The target is a secreted protein from Streptomyces, possibly just one domain of it. The binding site spans several strands and their neighboring loops, and the binder is a 116-residue nanobody.

Target sequence: MRFSGKALFTVGAASALMLLSPSIASAAYYGSETDYATSSYPADVDQHWEYIGITGVGVSFTGLGDWFKVHDTKKDGYAAVVEWHDVDGTRSGACVSKLGGGTSGGCNKNFYEGHEIEFRAALYNNGTFVRASAWTHSYA

Starting nanobody: QVQLVESGGGLVQPRGSLRLSCAASGFTSSISMVSWYRQAPGKEREMVSTINFRRDTTNYSDSVKGRFTISRDNAKNTVYLHMNSLKPEDTAVYYCNAPVEGEPPWGQGTQVTVSS

Predicted structure:
Amino acid sequence: MRFSGKALFTVGAASALMLLSPSIASAAYYGSETDYATSSYPADVDQHWEYIGITGVGVSFTGLGDWFKVHDTKKDGYAAVVEWHDVDGTRSGACVSKLGGGTSGGCNKNFYEGHEIEFRAALYNNGTFVRASAWTHSYA
Amino acid sequence: QVQLVESGGGLVQPRGSLRLSCAASGFTSSISMVSWYRQAPGKEREMVSTINFRRDTTNYSDSVKGRFTISRDNAKNTVYLHMNSLKPEDTAVYYCNAPVEGEPPWGQGTQVTVSS
């Protein structure tokens, strides 16, 4: 849920307004760019996908269009996540799947051409890190 | 297991200075980069600075450029964030992070409070 952060101020003597601070859940996910995967991704792109995985999650990246795919391979209630960072820049983030076990999802990014992207597969339980693969890399 | 531990936070006056430390505990294999992030109450966590050991580069967010400096002491397995000209808007919990094997992404952080 996105709360737009509008604060209401009481002006004058008689009106009291409750300030509703947006409660931004402290994202436990890697980096500062959190995306939630959807089932819309290039399923028929005939190109190299760099892959890494562990029991429960597989992830892949292609520089053609800068897509992450996340495969949630167990019905254990954990979120399947790809964690990534741009080795040649300052960006980092996560592509989080809550689509359920046996599903695949994708997140689209827009990286600078030729940047090295390091990424790994990870599992989270209700926002808490559980375990992850080694880091691998590809090029945007 | 390798853990990254933040320290050095505290209460400081505006225009003051602090040095944060990001220390690795245990053995570390080659670490490609270390980043500092911060999170103020009610805000999303944001990147502050990155030191990239494979590219020999440093990077800073626009909000801290010219005021903060990131550096490394290899003998101590420690990365520092030198913070100068501090402003109340720098108040946040600061976290360090690196792509280490099996490591969770975030530790406890260290609180920096700049009085207004």
């Amino acid at each position: 849920m996105r709360f737009s952060g509008k604060a209401l101020f009481t002006v004058g003597a008689a009106s009291a307004l409750m300030l509703l601070s947006p409660s931004i859940a402290s994202a436990a996910y890697y980096g500062s760019e959190t995306d939630y995967a959807t089932s819309s991704y290039p399923a028929d792109v005939d190109q190299h996908w760099e892959y890494i995985g562990i029991t429960g999650v597989g992830v892949s990246f292609t520089g053609l269009g800068d897509w992450f795919k996340v495969h949630d391979t167990k019905k254990d209630g954990y979120a399947a996540v790809v964690e990534w960072h741009d080795v040649d820049g300052t960006r980092s983030g996560a592509c989080v799947s809550k689509l359920g076990g046996g599903t695949s999802g994708g997140c689209n990014k827009n990286f600078y051409e030729g940047h090295e992207i390091e990424f790994r597969a990870a599992l989270y339980n209700n926002g808490t890190f559980v375990r992850a693969s080694a880091w691998t890399h590809s090029y945007a | 297991q390798v853990q990254l531990v933040e320290s050095g936070g505290g209460l400081v006056q505006p225009r003051g200075s602090l040095r944060l430390s990001c220390a690795a505990s245990g053995f570390t294999s080659s670490i490609s980069m270390v980043s500092w992030y911060r999170q103020a109450p009610g805000k999303e966590r944001e990147m502050v600075s990155t030191i990239n050991f494979r590219r020999d580069t440093t990077n800073y967010s626009d909000s801290v450029k010219g005021r903060f400096t990131i550096s490394r002491d290899n003998a101590k397995n420690t990365v520092y964030l030198h913070m100068n000209s501090l402003k109340p808007e720098d108040t946040a919990v600061y976290y360090c992070n690196a792509p280490v094997e099996g490591e969770p992404p975030w530790g406890q952080g260290t609180q920096v409070t700049v009085s207004s």

All structures and outcomes here are computed rather than measured, with each effect reflecting how a model judges the predicted interface. Numbering runs sequentially along each chain and follows no antibody scheme.

At the start, the nanobody's second binding loop, CDR2, faces the target's acidic Asp88, Glu116 and Glu118. Its third loop, CDR3, lies across target Arg120, Phe129 and Trp135, while its framework meets the loop around target Tyr30. All mutations are in the nanobody.

The first variant changes proline 104 to glutamine, in CDR3, where the proline rests against target Phe129. The model finds it far more likely to bind, and it becomes the working design. Gln104 contacts target Tyr30, and the nanobody shifts, losing some CDR hydrogen bonds while its framework gains others to target Tyr29 and Ser32. Removing proline's rigid ring may let the loop settle into a better fit.

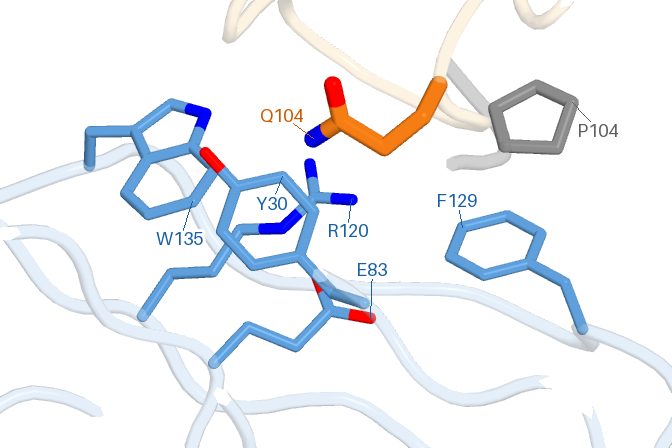
Proline 104 to glutamine near target Tyr30 and Phe129, with the old side chain gray, the new one orange and target residues blue. In every panel, a dashed line is a polar contact in that particular model; only those that persist from model to model count as bonds in the text.

Next come glutamate 101 to aspartate and glycine 102 to tyrosine, also in CDR3. The glutamate touches target Ala134, and the glycine backbone hydrogen-bonds to target Arg120. Binding is predicted to be more likely, so both mutations join the working design. Asp101 adds a hydrogen bond to the backbone of target Trp135, while Tyr102 lies against target Ser133 and Ala134, bonding backbone to backbone with the serine. In the adjusted pose, binder Gln104 hydrogen-bonds to target Glu83 and Tyr124. This wider polar network plausibly explains the gain, though neither mutation can be credited alone.

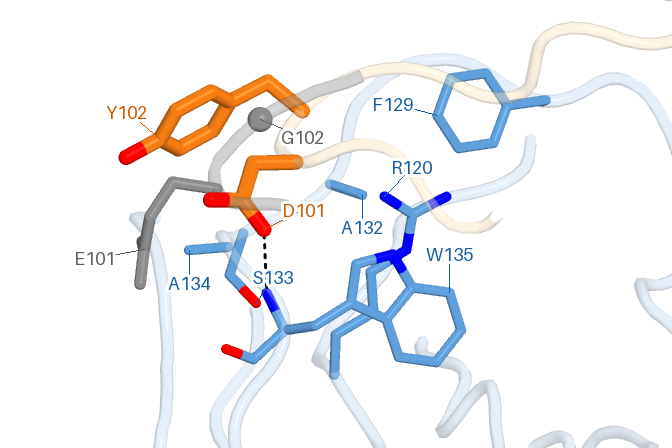
Glutamate 101 to aspartate and glycine 102 to tyrosine, beside target Ser133, Ala134 and Trp135.

Arginine 54 to glutamate alters a CDR2 residue that forms salt bridges with target Glu116 and Glu118. By the model, this variant is far less likely to bind than the working design. No reliable pose emerges, probably because a negative side chain now faces two negative partners.

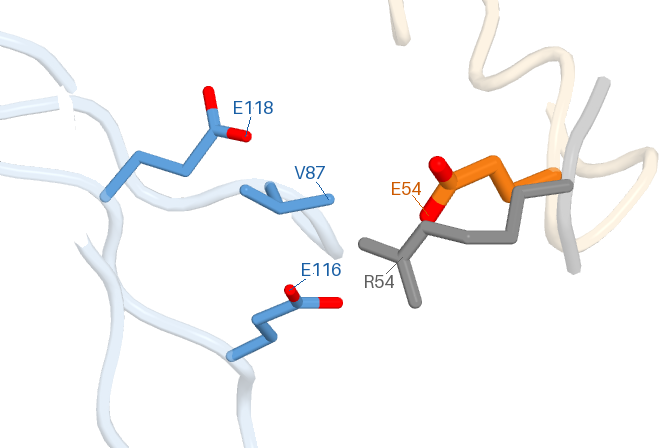
Arginine 54 to glutamate, with target Val87, Glu116 and Glu118.

Another variant pairs asparagine 59 to tyrosine, in CDR2, with valine 100 to phenylalanine, in CDR3. The asparagine sits against target Gly89, and the valine backbone hydrogen-bonds to target Arg120. The predicted chance of binding falls sharply, and the pair is dropped. The model cannot place the nanobody with confidence. Either aromatic ring might be too bulky for its position.

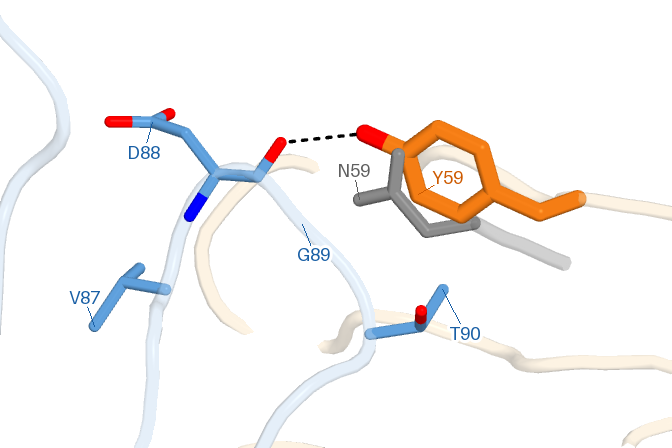
Asparagine 59 to tyrosine, beside the target loop from Val87 to Thr90.

Aspartate 101 to lysine and tyrosine 102 to alanine replace the residues lying along target Ser133, Ala134 and Trp135. The model rates binding much less likely and offers no dependable pose. Reversing the charge may break the aspartate's hydrogen bond, and removing the ring may cost packing, but the two effects cannot be separated.

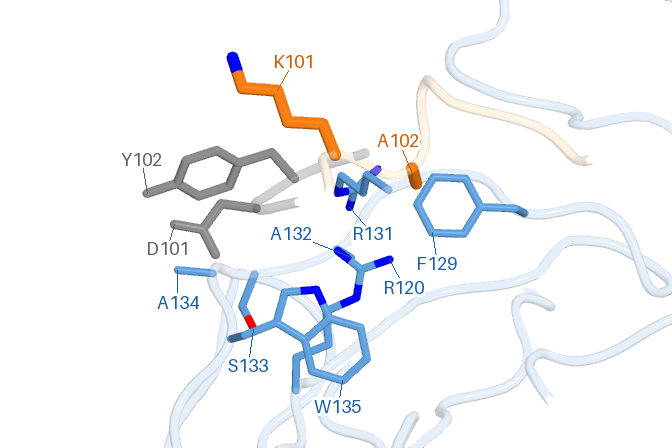
Aspartate 101 to lysine and tyrosine 102 to alanine, overlaid on the working design's pose near target Ser133 to Trp135.

Arginine 55 to tyrosine comes with valine 100 to threonine. The CDR2 arginine touches target Val87 and forms salt bridges with target Asp88 and Glu116, while the valine backbone bonds to target Arg120. This combination is far less likely to bind, according to the model. Thr100 keeps the backbone bond, and Tyr55 still reaches target Val87 and Glu116, but a neutral ring cannot form salt bridges. Binder Arg54 also loses its bridge to target Glu116 as the pose moves. Lost charge pairing is a likely cause, although the threonine may contribute.

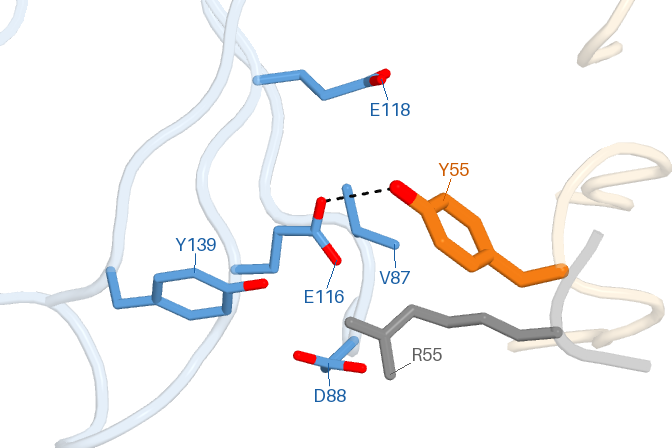
Arginine 55 to tyrosine, with target Val87, Asp88 and Glu116.

The next variant combines arginine 54 to asparagine with glutamine 104 to lysine. The arginine pairs with target Glu116 and Glu118, and the glutamine bonds to target Glu83 and Tyr124 while touching Phe129. Modelled binding becomes far less likely, with no trustworthy structure. Asparagine lacks the positive charge, and lysine cannot accept hydrogen bonds as an amide can, so both sites may suffer.

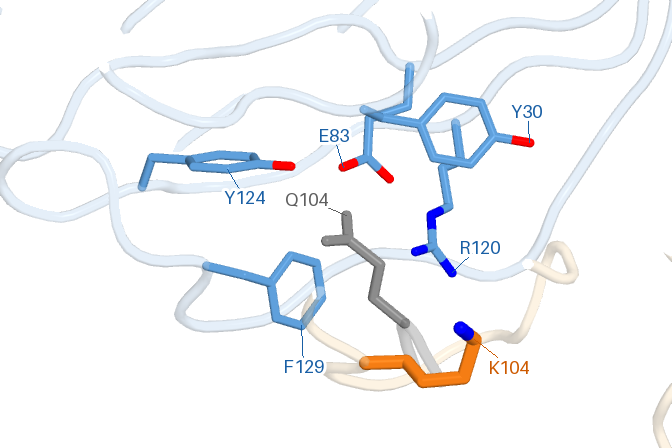
Glutamine 104 to lysine, among target Glu83, Arg120, Tyr124 and Phe129.

Tyrosine 102 to alanine and glutamine 104 to tyrosine together move a ring along CDR3. The old tyrosine covers target Ser133 and Ala134, and the glutamine bonds to target Glu83 and Tyr124. The model puts the likelihood of binding far below the working design's and leaves the pose uncertain. Presumably a ring at the new position cannot make up for the packing and amide removed.

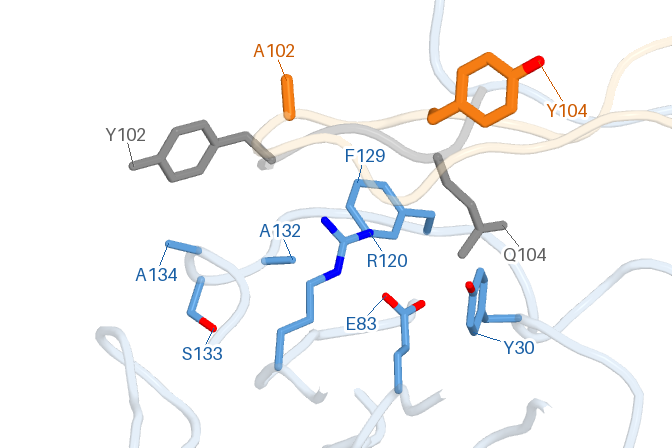
Tyrosine 102 to alanine and glutamine 104 to tyrosine, near target Glu83, Phe129 and Ser133.

Threonine 50 to lysine is tried with aspartate 101 to tryptophan. The CDR2 threonine only grazes target Gly89, whereas the aspartate engages target Ala134 and Trp135. Predicted prospects for binding drop steeply. Without a credible pose the cause is unclear, though both replacements demand more room.

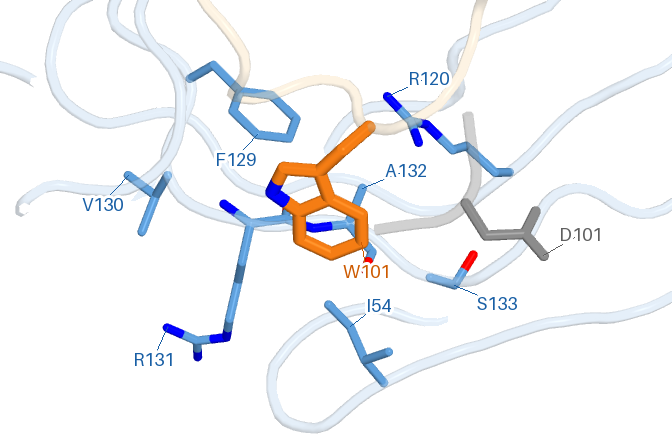
Aspartate 101 to tryptophan, overlaid on the working design's pose near target Arg120 and Phe129 to Ser133.

Asparagine 59 to tyrosine is then tested alone, at the contact with target Gly89. It makes binding far less likely in the model, which settles on no clear pose. The tyrosine could therefore account for the earlier result with binder Phe100, whose own effect remains unknown. A large ring may fit poorly so close to the target's backbone.

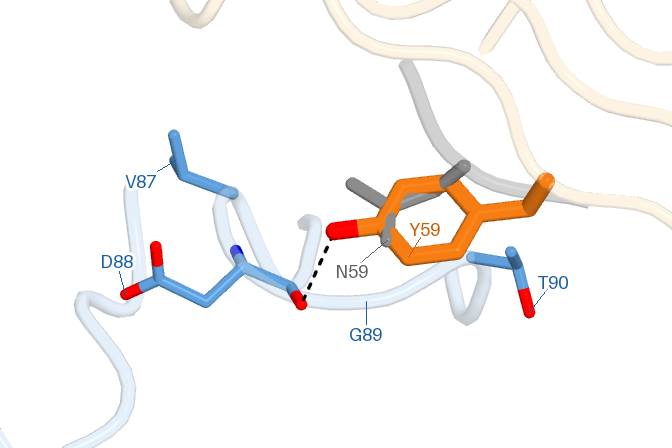
Asparagine 59 to tyrosine, with target Asp88, Gly89 and Thr90.

Arginine 54 to lysine and asparagine 59 to isoleucine change the contacts with target Glu116 and Glu118 and with target Gly89, respectively. The variant is computed to be much less likely to bind. Yet Lys54 keeps both salt bridges, and Ile59 touches target Gly89 and Thr90, so the local contacts do not explain the drop. The pose does shift, and the loss of framework hydrogen bonds to target Ser32 may matter.

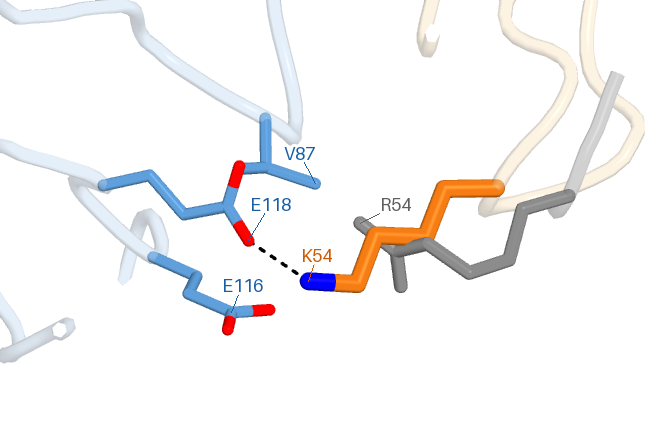
Arginine 54 to lysine, facing target Glu116 and Glu118.

Asparagine 59 to serine accompanies valine 100 to isoleucine, at the contacts with target Gly89 and Arg120. The model judges binding far less likely and cannot position the nanobody reliably. Both changes are chemically modest, and no contacts are available to explain their effect.

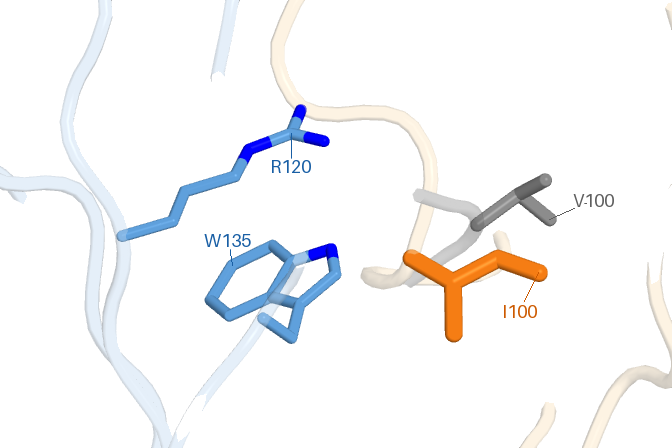
Valine 100 to isoleucine, overlaid on the working design's pose beside target Arg120 and Trp135.

Aspartate 101 to glutamate and tyrosine 102 to phenylalanine lengthen the acid and remove a hydroxyl where CDR3 follows target Ser133 to Trp135. The result is a large fall in the predicted likelihood of binding. Glu101 retains the aspartate's contacts and Phe102 still packs, but the pose shifts and the backbone bond to target Ser133 disappears. That bond does not use the hydroxyl, which suggests an indirect effect on how the loop sits.

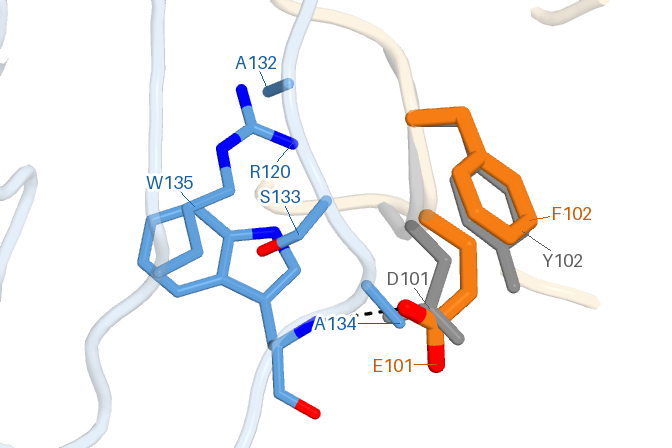
Aspartate 101 to glutamate and tyrosine 102 to phenylalanine, along target Ser133, Ala134 and Trp135.

Glutamine 104 to phenylalanine replaces the amide that bonds to target Glu83 and Tyr124. With this single mutation, the model considers binding far less likely. Phe104 keeps contact with target Phe129 and reaches target Lys6 and Ala7, but makes neither hydrogen bond. The shifted framework also loses bonds to target Ser92 and Ser32. Nonpolar packing seems a poor substitute for the amide here.

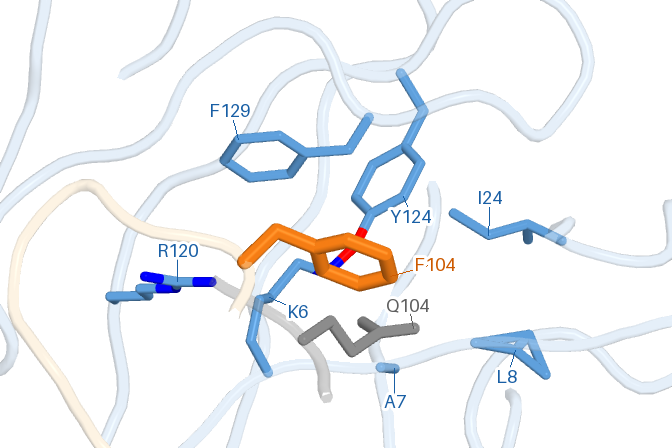
Glutamine 104 to phenylalanine, with target Lys6, Ala7, Tyr124 and Phe129.

Arginine 54 to lysine returns with aspartate 101 to glycine, altering the partner of target Glu116 and Glu118 and that of target Ala134 and Trp135. Binding is expected to be much less likely, and no pose is convincing. Glycine removes a side chain and may loosen CDR3, though the lysine could share the blame.

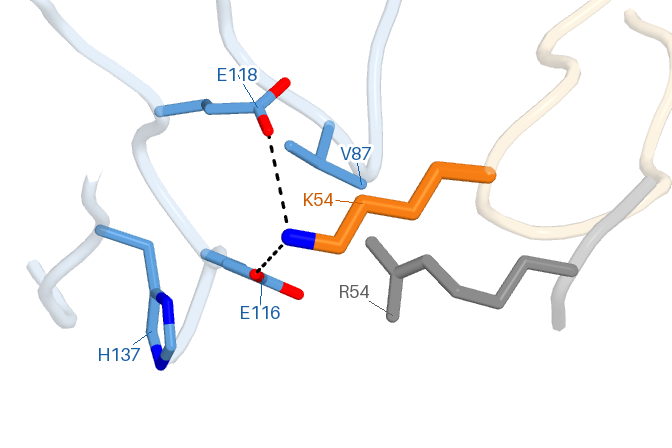
Arginine 54 to lysine, near target Glu116, Glu118 and His137.

Aspartate 101 to asparagine and tyrosine 102 to phenylalanine remove a charge and a hydroxyl beside target Ser133 to Trp135. The model finds this variant far less likely to bind. Asn101 has no stable target contact, and Phe102 moves to a different patch that includes target Val81, Val96 and Tyr124. Hydrogen bonds to target Ser32 and Glu83 vanish too, suggesting that the replaced pair helps position the whole nanobody.

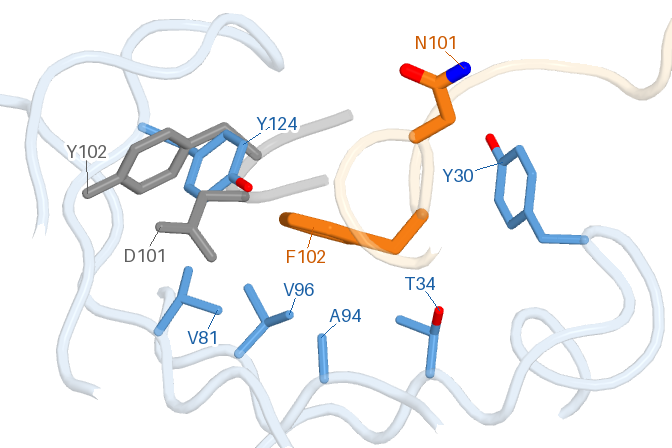
Aspartate 101 to asparagine and tyrosine 102 to phenylalanine, with the old binder overlaid on the new pose near target Val81, Val96 and Tyr124.

The best design overall is the second variant, carrying proline 104 to glutamine, glutamate 101 to aspartate and glycine 102 to tyrosine. The model is confident in its interface and rates it far more likely to bind than the starting nanobody.

Final sequence: QVQLVESGGGLVQPRGSLRLSCAASGFTSSISMVSWYRQAPGKEREMVSTINFRRDTTNYSDSVKGRFTISRDNAKNTVYLHMNSLKPEDTAVYYCNAPVDYEQPWGQGTQVTVSS

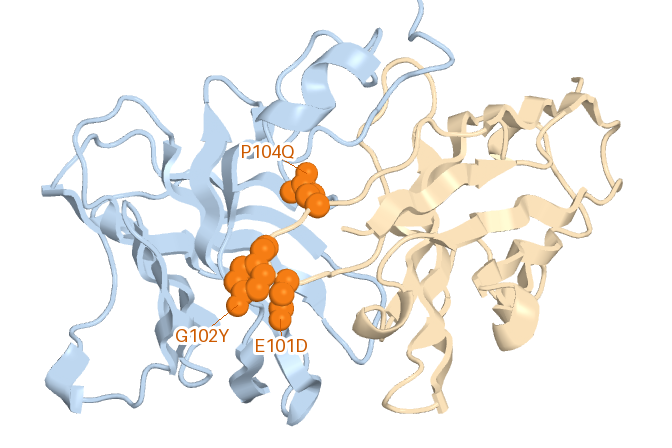
The whole final complex, with the target pale blue, the binder pale orange and side chains that differ from the start as orange spheres.

The predictions favor a binder with arginines at 54 and 55, facing the target's acidic Asp88, Glu116 and Glu118. In CDR3 they favor Asp101 and Tyr102 together, a short acid and a hydroxyl-bearing ring along target Ser133 to Trp135, and the neutral amide of Gln104 toward target Glu83 and Tyr124. The backbone at binder positions 100 and 103 holds target Arg120, while framework Tyr37, Arg45 and Met47 supply hydrogen bonds to target Ser92 and the Tyr29 to Ser32 loop.

Single mutations argue most directly against an acid at binder position 54, tyrosine in place of Asn59, and proline or phenylalanine at 104. The other preferences rest on paired mutations and are less certain. Even conservative pairs fare poorly in the model, so it appears to favor side chains that preserve the placement of CDR2, CDR3 and the framework together.